The starting design was an antibody Fv modelled against a largely helical face of a thiamine-binding protein domain-containing protein from Desulfovibrionales. All structures and binding effects described here were computed, and none was measured.

Target sequence: MNVLAELSIFPMDKGDSLAPYVARAVTIIQQSGLAYTFGPMSTVIEGRWDQVMDVVGRCQADLAADCDRILVYLRLDCRRGREDAIGSKVRSVEAELAGT

Starting design: VH: QVQLQQSGPRLVRPSQTLSLTCAISGDSITSDWVDWSWIRQSPSRGLEWLGRTIYRSRWKNEYAVSVKSRITVNPDTSRNQFTLQLNSVTPEDTALYYCARQAVGFDDRGFDYWGQGTLVTVSS VL: QSALTQPASVSGSPGQSITISCTGTSSDIGLGSFVTWYQQHPDKAPKVLLYYLNKRASGVSSRFSGSKSGNTASLTISGLQAEDQADYHCSSLKLGGGYVFGGGTKLTVL

This is the structural model for those sequences.
Amino acid sequence: MNVLAELSIFPMDKGDSLAPYVARAVTIIQQSGLAYTFGPMSTVIEGRWDQVMDVVGRCQADLAADCDRILVYLRLDCRRGREDAIGSKVRSVEAELAGT
Amino acid sequence: QVQLQQSGPRLVRPSQTLSLTCAISGDSITSDWVDWSWIRQSPSRGLEWLGRTIYRSRWKNEYAVSVKSRITVNPDTSRNQFTLQLNSVTPEDTALYYCARQAVGFDDRGFDYWGQGTLVTVSS
Amino acid sequence: QSALTQPASVSGSPGQSITISCTGTSSDIGLGSFVTWYQQHPDKAPKVLLYYLNKRASGVSSRFSGSKSGNTASLTISGLQAEDQADYHCSSLKLGGGYVFGGGTKLTVL
């Protein structure tokens, strides 16, 4: 079963700038080797359930080293027999827009 | 016990392709959360990561920007090994080349197993 | 290339404590990037000593510890022993991806 995960993770105790902390999480996601797309409010990750949840756990553990409060938003789309969900979802929308 | 055994020529002429092989025992090249890298070491540059091959349901590769145009890392599942090909070498590619296992899962411990090293000299 | 700066050499006497520095930028050390230390004896491959800044690999003595301040990571070896004579390399997974290494530090035990 393929999982498409939308992750937003950031500290609640750092006030000024979240970008360095988000960059740490995105670096962990990139290092994992899973397919992903970084967006302005969230990062989309694709893989098996165990792979995706391992990466999310690593992101939280990394921030937990120096952050007292961490907010994690995670939305999952689990679909049997689907692969390349990131690419296909973008292409489906692009196809509809091209009809405009 | 995980062991990485390197093989390949130690002398390569400029403009030729450097080819090295890393055979894996005690682990599988498709094992979860480990990736397979090539790293080289020279007195002038120290340790330098070159690239890795990654299996996450399918194969993909990642390469260091400095060599990206010249490098290929190829997995061979049937022989449980992976290769380095570095094209168009110059004397500046002279180095001690290592293959290494890269732990990348929840318990990431860096490059935890290394081959014995192959000193490759690029000279005419 | 050496993106991280280490001293070329450090020396100490048995029983002393020594520190090896590893200096980078905010993107490779300062902002919580992964730091790994490797020990390399002559004619041998590097061996993981510390990972995630201060976690010791299996079998590594508690005499080895790691820390950072600002853009500098530090390896401290307390109770120096003759067998600690080796080259020490730092590395980091920099923000945005890619592994960078220090130039290495030769530790001499006097």
């Amino acid at each position: 079963m393929n999982v498409l995960a939308e992750l937003s993770i950031f500290p609640m105790d750092k006030g000024d700038s979240l970008a360095p902390y988000v960059a740490r999480a995105v670096t962990i996601i990139q290092q994992s080797g899973l397919a992903y797309t970084f967006g302005p409010m969230s990062t989309v990750i694709e893989g098996r359930w165990d792979q995706v949840m391992d990466v999310v756990g690593r992101c939280q553990a990394d921030l937990a080293a120096d952050c007292d409060r961490i907010l994690v938003y995670l939305r999952l789309d689990c679909r049997r027999g689907r692969e390349d969900a990131i690419g296909s979802k973008v292409r489906s929308v692009e196809a509809e827009l091209a009809g405009t | 016990q995980v062991q990485l055994q390197q093989s390949g020529p130690r002398l390569v002429r400029p403009s030729q392709t450097l080819s090295l092989t890393c055979a894996i025992s005690g682990d599988s090249i498709t094992s979860d959360w480990v990736d397979w890298s090539w790293i080289r070491q020279s007195p002038s540059r120290g340790l330098e990561w070159l690239g890795r091959t990654i299996y996450r349901s399918r194969w993909k590769n990642e390469y260091a920007v400095s060599v990206k145009s010249r490098i290929t890392v190829n997995p061979d599942t049937s022989r449980n090994q992976f290769t380095l090909q570095l094209n168009s070498v110059t004397p500046e590619d002279t180095a001690l080349y290592y293959c290494a296992r890269q732990a990348v899962g929840f318990d990431d411990r860096g490059f935890d197993y290394w081959g014995q090293g192959t000193l490759v000299t690029v000279s005419s | 290339q050496s993106a991280l700066t280490q001293p070329a050499s450090v020396s100490g006497s048995p029983g002393q404590s020594i520190t090896i520095s590893c200096t980078g930028t905010s993107s490779d050390i300062g902002l919580g990037s992964f730091v790994t230390w490797y020990q390399q004896h002559p004619d041998k491959a590097p061996k993981v000593l510390l990972y995630y800044l201060n976690k010791r690999a299996s079998g590594v003595s508690s005499r080895f510890s790691g820390s950072k301040s600002g853009n500098t990571a530090s390896l401290t070896i307390s109770g120096l022993q003759a067998e600690d004579q080796a080259d020490y390399h730092c590395s980091s997974l920099k923000l945005g991806g890619g592994y960078v290494f220090g130039g290495g530090t030769k530790l001499t035990v006097l």

With each chain numbered sequentially, heavy-chain Trp33 lay against target Ser32, Leu34, Gln51, Asp54 and Val55. Heavy-chain Arg52, Arg56 and Lys60 hydrogen-bonded to the target backbone from Gln31 to Gly33, where a helix ended, and heavy-chain Asp32 and Asp108 paired with target Arg48 and Arg58, respectively. The light chain ran along the target helix from Pro20 to Gln31.

## Round 1: CDR-H3 and CDR-L3

Leucine in place of heavy-chain Phe106, with lysine in place of light-chain Leu95, was predicted to be neutral and was not kept. Leu106 still met target Asp54 and Arg58 but missed Gly57. Light-chain Leu95 had rested on target Ala23 and Arg24, whereas lysine only grazed Ala23 and Thr27. New packing by light-chain Leu31 may have compensated.

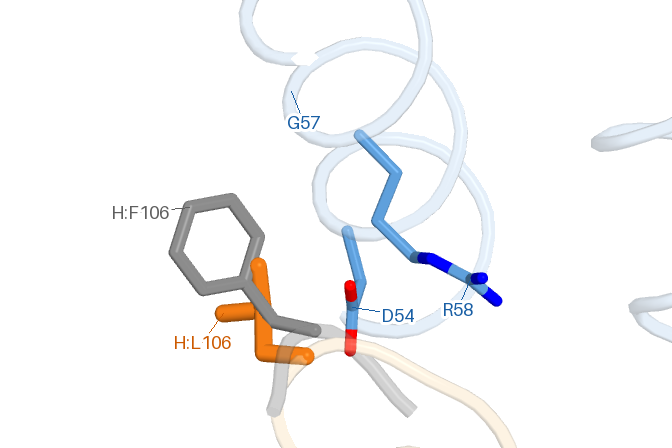
Leucine (orange) in place of heavy-chain Phe106 (gray), with target Asp54, Gly57 and Arg58 (blue). The close-ups each come from a single predicted structure, whose polar contacts are dashed; the text follows the consensus of the predictions, so the two can differ.

## Round 2: CDR-H2

Aspartate in place of heavy-chain Arg52 was expected to reduce affinity. Arginine had lain against target Gln31 and hydrogen-bonded to its backbone. Aspartate, short and unable to donate such a bond, found no lasting contact, and the salt bridges to target Arg58 and Glu83 also disappeared.

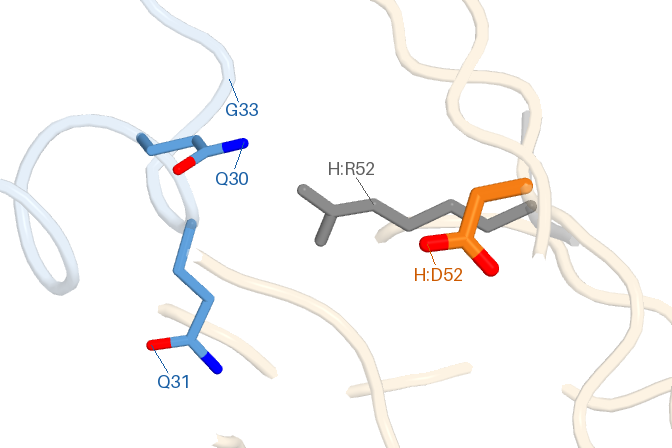
Aspartate in place of heavy-chain Arg52, with target Gln30, Gln31 and Gly33.

## Round 3: CDR-L1

Asparagine in place of light-chain Ser33 gave a poorer predicted binder. The serine had no stable contact to lose, and the variant could not be placed reliably on the target, so the cause remained unclear.

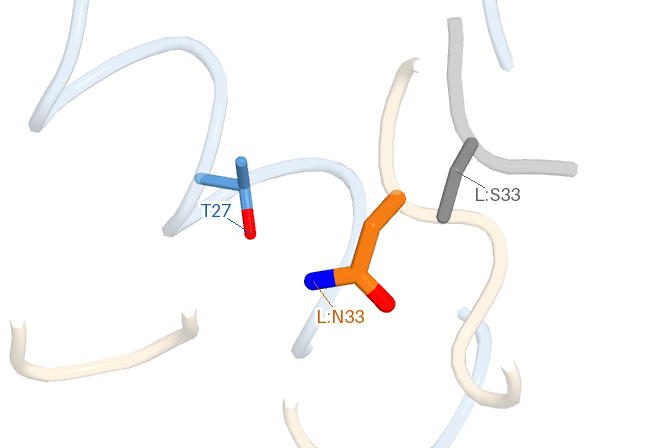
Asparagine in place of light-chain Ser33, with target Thr27.

## Round 4: CDR-L3

With isoleucine in place of light-chain Leu93, the design was predicted to bind about as well, and leucine stayed. Both side chains sat against target Thr27 and Gln31, suggesting that this spot accepted either branching of a medium-sized nonpolar residue.

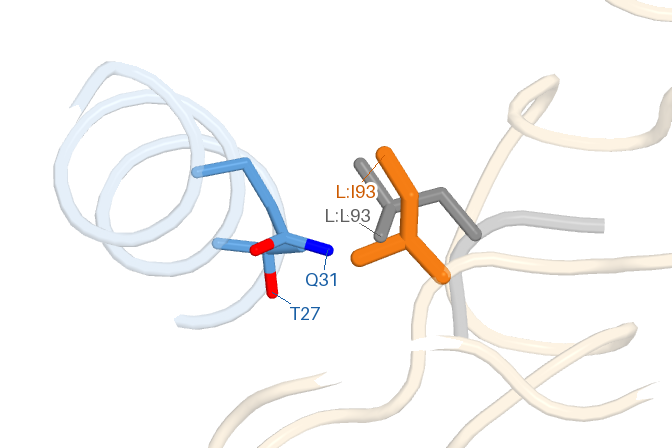
Isoleucine in place of light-chain Leu93, with target Thr27 and Gln31.

## Round 5: CDR-H2

Phenylalanine in place of heavy-chain Ile54 was expected to enhance affinity, and the variant became the best design so far. Both residues covered target Gly33. Glycine leaves its backbone exposed, and a flat ring probably fitted that surface better than a branched chain. Elsewhere, heavy-chain Trp33 gained a hydrogen bond to target Asp54, as did light-chain Ser33 to target Asp62, although the salt bridge to target Glu83 was lost.

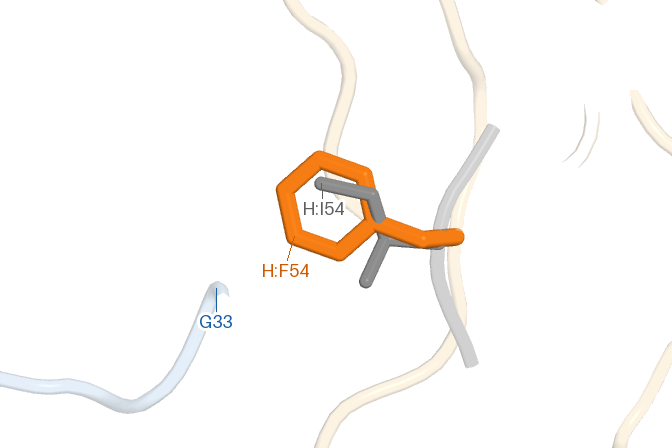
Phenylalanine in place of heavy-chain Ile54, with target Gly33.

## Round 6: CDR-L1

Phenylalanine in place of light-chain Leu31, together with valine in place of light-chain Ser33, was predicted to be strongly deleterious. The ring touched target Arg24 and Thr27, but the backbone hydrogen bond to Arg24 was gone. Valine, which has no hydroxyl, lost serine's hydrogen bonds to target Asp62. Either change could have been responsible.

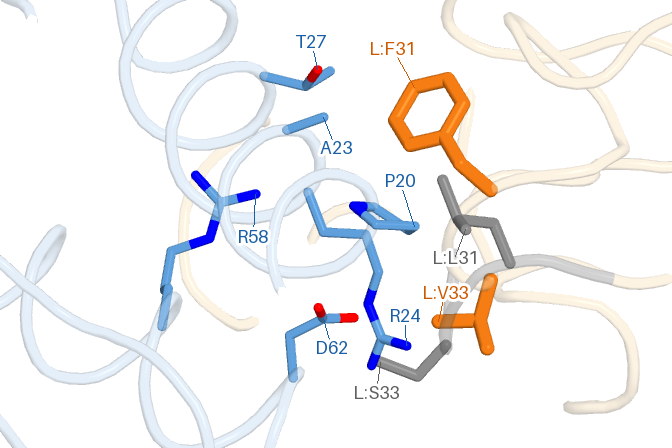
Phenylalanine and valine in place of light-chain Leu31 and Ser33, with target residues including Arg24, Thr27 and Asp62.

## Round 7: CDR-L1

Asparagine in place of light-chain Ser33, now in the design carrying heavy-chain Phe54, was again expected to reduce affinity. This time serine had hydrogen bonds to target Asp62 to lose, and asparagine made no lasting contact. Polarity alone apparently could not stand in for serine's geometry.

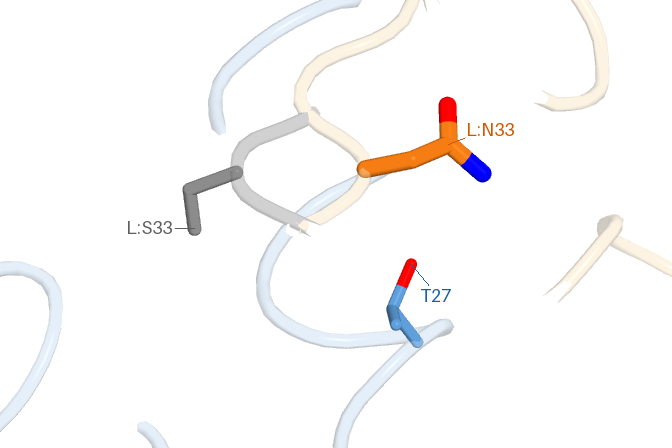
Asparagine in place of light-chain Ser33, with target Thr27 and the old binder overlaid on the new pose.

## Round 8: CDR-L1

Phenylalanine in place of light-chain Gly32, combined with asparagine in place of light-chain Ser33, gave a better predicted binder, and both changes were carried forward. Where glycine had only brushed target Arg24 and Asp62, the ring lay against Arg24 and Thr27, whose side chains offer nonpolar surface despite their polar groups. Asparagine merely skimmed target Asp62 and Ala65. Since it had been unfavorable alone, the gain most likely came from phenylalanine.

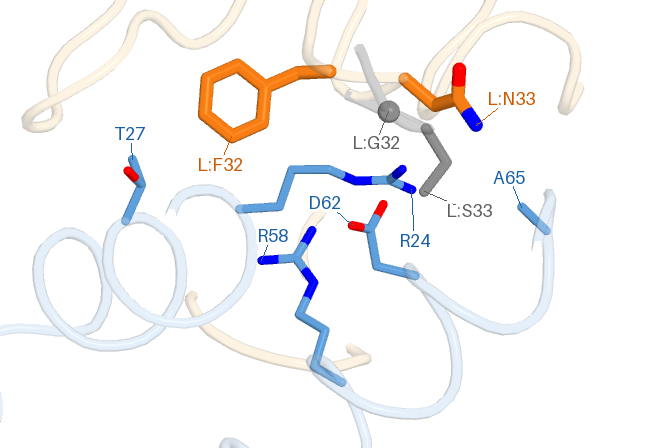
Phenylalanine and asparagine in place of light-chain Gly32 and Ser33, with target residues including Arg24, Thr27 and Asp62.

## Round 9: CDR-H2 and CDR-H3

With leucine in place of both heavy-chain Lys60 and Phe106, the design was predicted to bind far worse than the best design so far. Lysine's hydrogen bond to the target Gly33 backbone vanished, as did the ring's packing against target Asp54, Gly57, Arg58 and Ala61. The antibody sat differently, with the leucines at target Asp66 and Gln31. Leu106 had been tolerated in round 1, which cast suspicion on losing the lysine without isolating it.

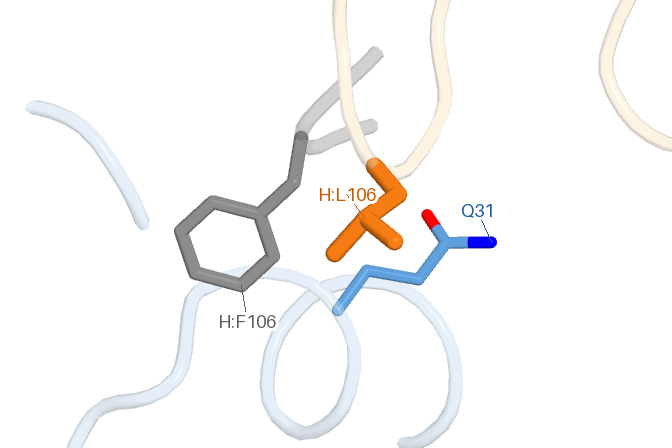
Leucine in place of heavy-chain Phe106, with target Gln31 and the old binder overlaid on the new pose.

## Round 10: CDR-L1 and CDR-L3

Threonine in place of light-chain Phe34 and glycine in place of light-chain Tyr99 were together expected to reduce affinity sharply. Phenylalanine had spanned target Ile28, Arg58 and Asp62, and tyrosine had leaned on target Gln31. Neither replacement held a contact, presumably because both were too small to reach.

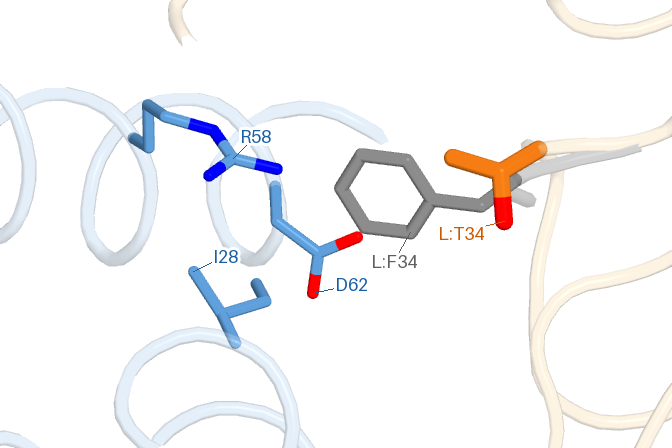
Threonine in place of light-chain Phe34, with target Ile28, Arg58 and Asp62.

## Round 11: CDR-L3

Asparagine in place of light-chain Leu93 made a much poorer predicted binder. It left target Thr27 and scarcely reached Gln31. Asparagine resembles leucine in shape, and isoleucine had been tolerated, so nonpolar character seemed to be what mattered here.

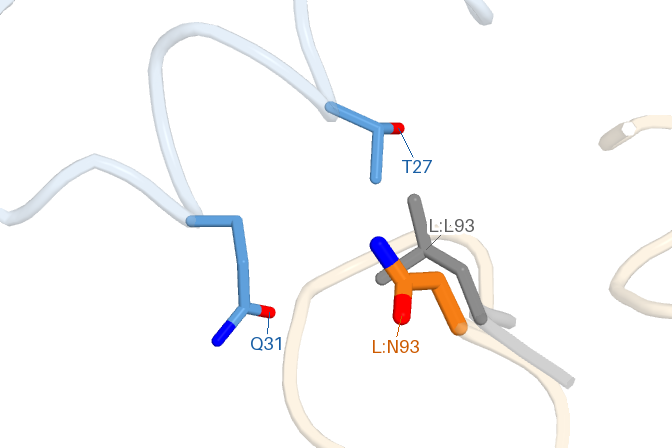
Asparagine in place of light-chain Leu93, with target Thr27 and Gln31.

## Round 12: CDR-H1 and CDR-L1

Serine in place of heavy-chain Asp32, with glycine in place of light-chain Phe32, was predicted to be highly deleterious. Uncharged serine gave up the salt bridge to target Arg48 and the hydrogen bonds to Gln51, while glycine lost most of the ring's contact with target Arg24 and Thr27. The costs of the polar and nonpolar losses could not be separated.

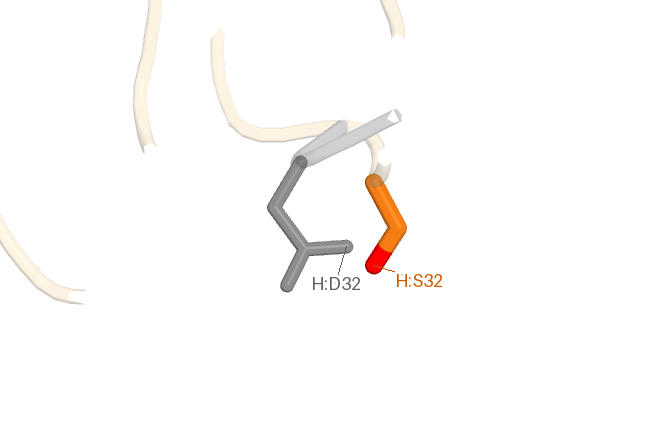
Serine in place of heavy-chain Asp32, with the old binder overlaid on the new pose and no target residue near enough to draw.

## Round 13: CDR-L1

Isoleucine in place of light-chain Leu31, with alanine in place of light-chain Phe32, was expected to leave affinity about unchanged and was not adopted. Alanine still met target Arg24 but no longer Thr27. Isoleucine kept leucine's contacts with target Pro20 and Arg24 and added a backbone hydrogen bond to the latter, while light-chain Phe34 took up packing against target Arg24 and Thr27. These neighbors may have made up for the missing ring.

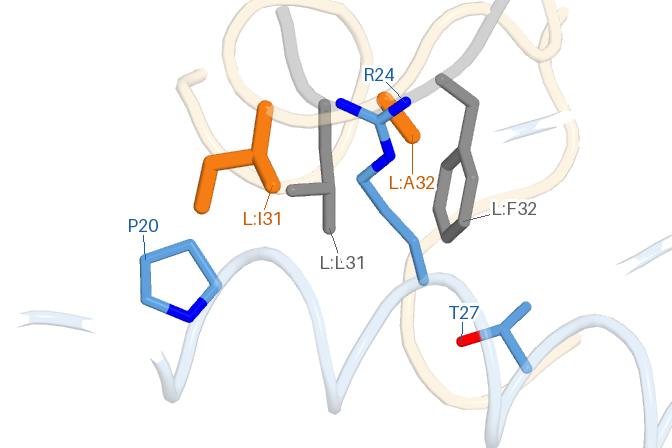
Isoleucine and alanine in place of light-chain Leu31 and Phe32, with target Pro20, Arg24 and Thr27.

## Round 14: CDR-L1

A variant with leucine in place of light-chain Phe32 and tryptophan in place of light-chain Phe34 was predicted to bind worse. Leucine preserved the contacts with target Arg24 and Thr27, while tryptophan kept target Ile28 and Arg58 but lost Asp62. CDR-H3 also lost some packing against target Arg58 and Ala61, perhaps crowded by the larger ring, though neither change was tested alone.

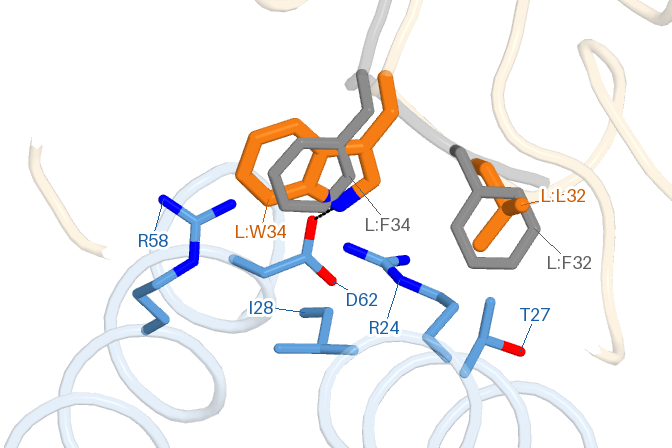
Leucine and tryptophan in place of light-chain Phe32 and Phe34, with target Arg24, Thr27, Ile28, Arg58 and Asp62.

## Round 15: CDR-L1

Serine in place of light-chain Phe34 was expected to reduce affinity greatly. Contacts with target Ile28, Arg58 and Asp62 gave way to a faint touch on Thr27. The antibody shifted, and heavy-chain Asp32 lost target Arg48 and came near the like-charged target Asp54. By bridging two helices, the ring had probably steadied the whole pose.

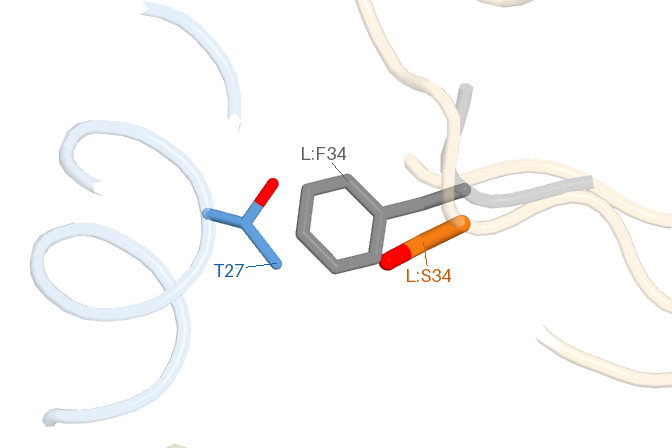
Serine in place of light-chain Phe34, with target Thr27 and the old binder overlaid on the new pose.

## Round 16: CDR-H2

Threonine in place of heavy-chain Arg56 yielded a far poorer predicted binder. Arginine had hydrogen-bonded to the backbone of target Ser32 and lain over Gly33. The carbonyls exposed at a helix end suit a long, positive donor, and threonine was plausibly too short, although no reliable pose emerged to show this.

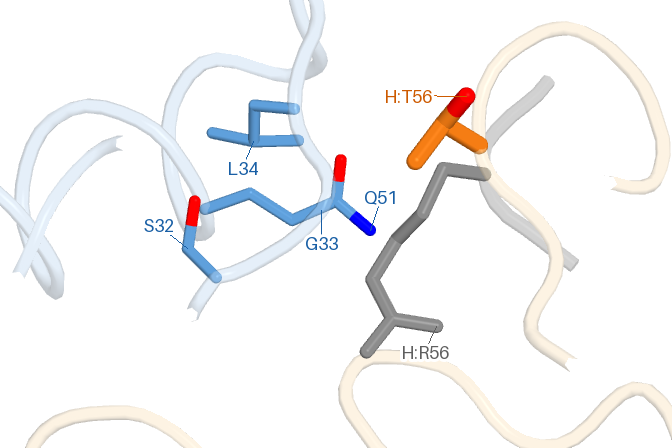
Threonine in place of heavy-chain Arg56, overlaid on the earlier design's pose, with target Ser32, Gly33, Leu34 and Gln51.

## Round 17: CDR-H3 and CDR-L1

Isoleucine in place of heavy-chain Val104, with glycine in place of light-chain Phe32, was predicted to be strongly deleterious. Isoleucine added target Gln31 to valine's contact with Ser32, but glycine left target Thr27 and only grazed Arg24 and Asp62. As in round 12, the bare position was a plausible cause, though the bulkier isoleucine could also have contributed.

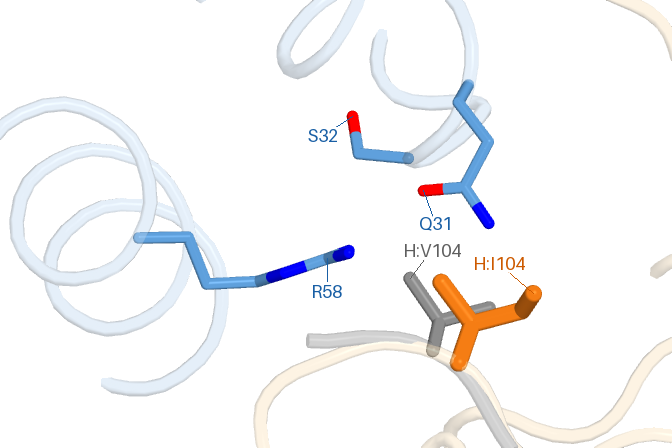
Isoleucine in place of heavy-chain Val104, with target Gln31, Ser32 and Arg58.

## Round 18: CDR-H2 and CDR-L3

With leucine in place of heavy-chain Arg52 and phenylalanine in place of light-chain Tyr99, the design was predicted to bind much worse. Leucine could not reproduce arginine's hydrogen bond to the target Gln31 backbone, and phenylalanine hardly met Gln31, where tyrosine had packed. Both changes removed polar groups around the same target residue, and their shares of the loss were unknown.

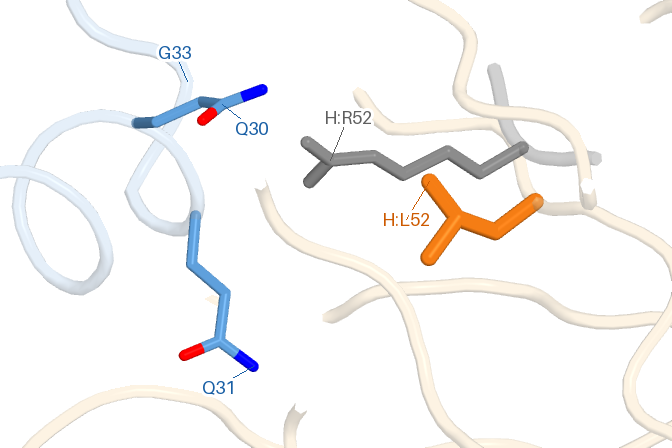
Leucine in place of heavy-chain Arg52, with target Gln30, Gln31 and Gly33.

## The resulting design

The best design overall came from round 8 and was predicted to bind far better than the start. It carried phenylalanine in place of heavy-chain Ile54, phenylalanine in place of light-chain Gly32 and asparagine in place of light-chain Ser33.

Final design: VH: QVQLQQSGPRLVRPSQTLSLTCAISGDSITSDWVDWSWIRQSPSRGLEWLGRTFYRSRWKNEYAVSVKSRITVNPDTSRNQFTLQLNSVTPEDTALYYCARQAVGFDDRGFDYWGQGTLVTVSS VL: QSALTQPASVSGSPGQSITISCTGTSSDIGLFNFVTWYQQHPDKAPKVLLYYLNKRASGVSSRFSGSKSGNTASLTISGLQAEDQADYHCSSLKLGGGYVFGGGTKLTVL

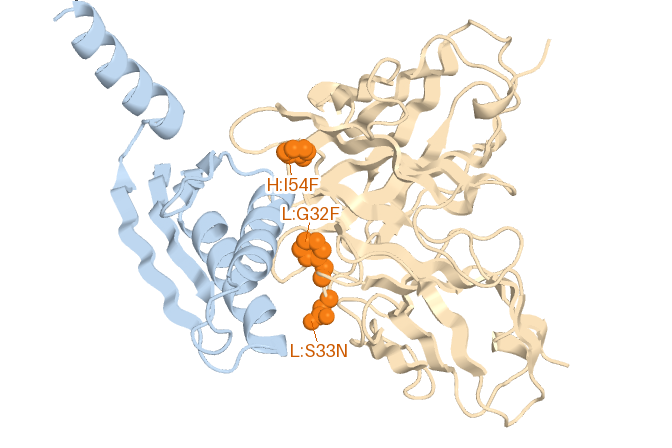
The final complex, with the target pale blue, the binder pale orange and the changed side chains as orange spheres.

At the target's helix end, from Gln31 to Gly33, the predictions favored long, positive hydrogen-bond donors at heavy-chain positions 52, 56 and, less certainly, 60, with a flat ring at 54. Heavy-chain Asp32 appeared to suit target Arg48. Heavy-chain Trp33 and Asp108 also stayed in the interface but were never varied.

Along the helices, the predictions favored nonpolar packing from the light chain: phenylalanine at 34, leucine or isoleucine at 93, probably tyrosine at 99, and a side chain at 32 that reached target Arg24, either phenylalanine or, alongside light-chain Ile31, alanine. They disfavored shortening the CDR-H2 arginines, putting small or medium polar residues at light-chain 34 or 93, and combinations that returned light-chain 32 to glycine.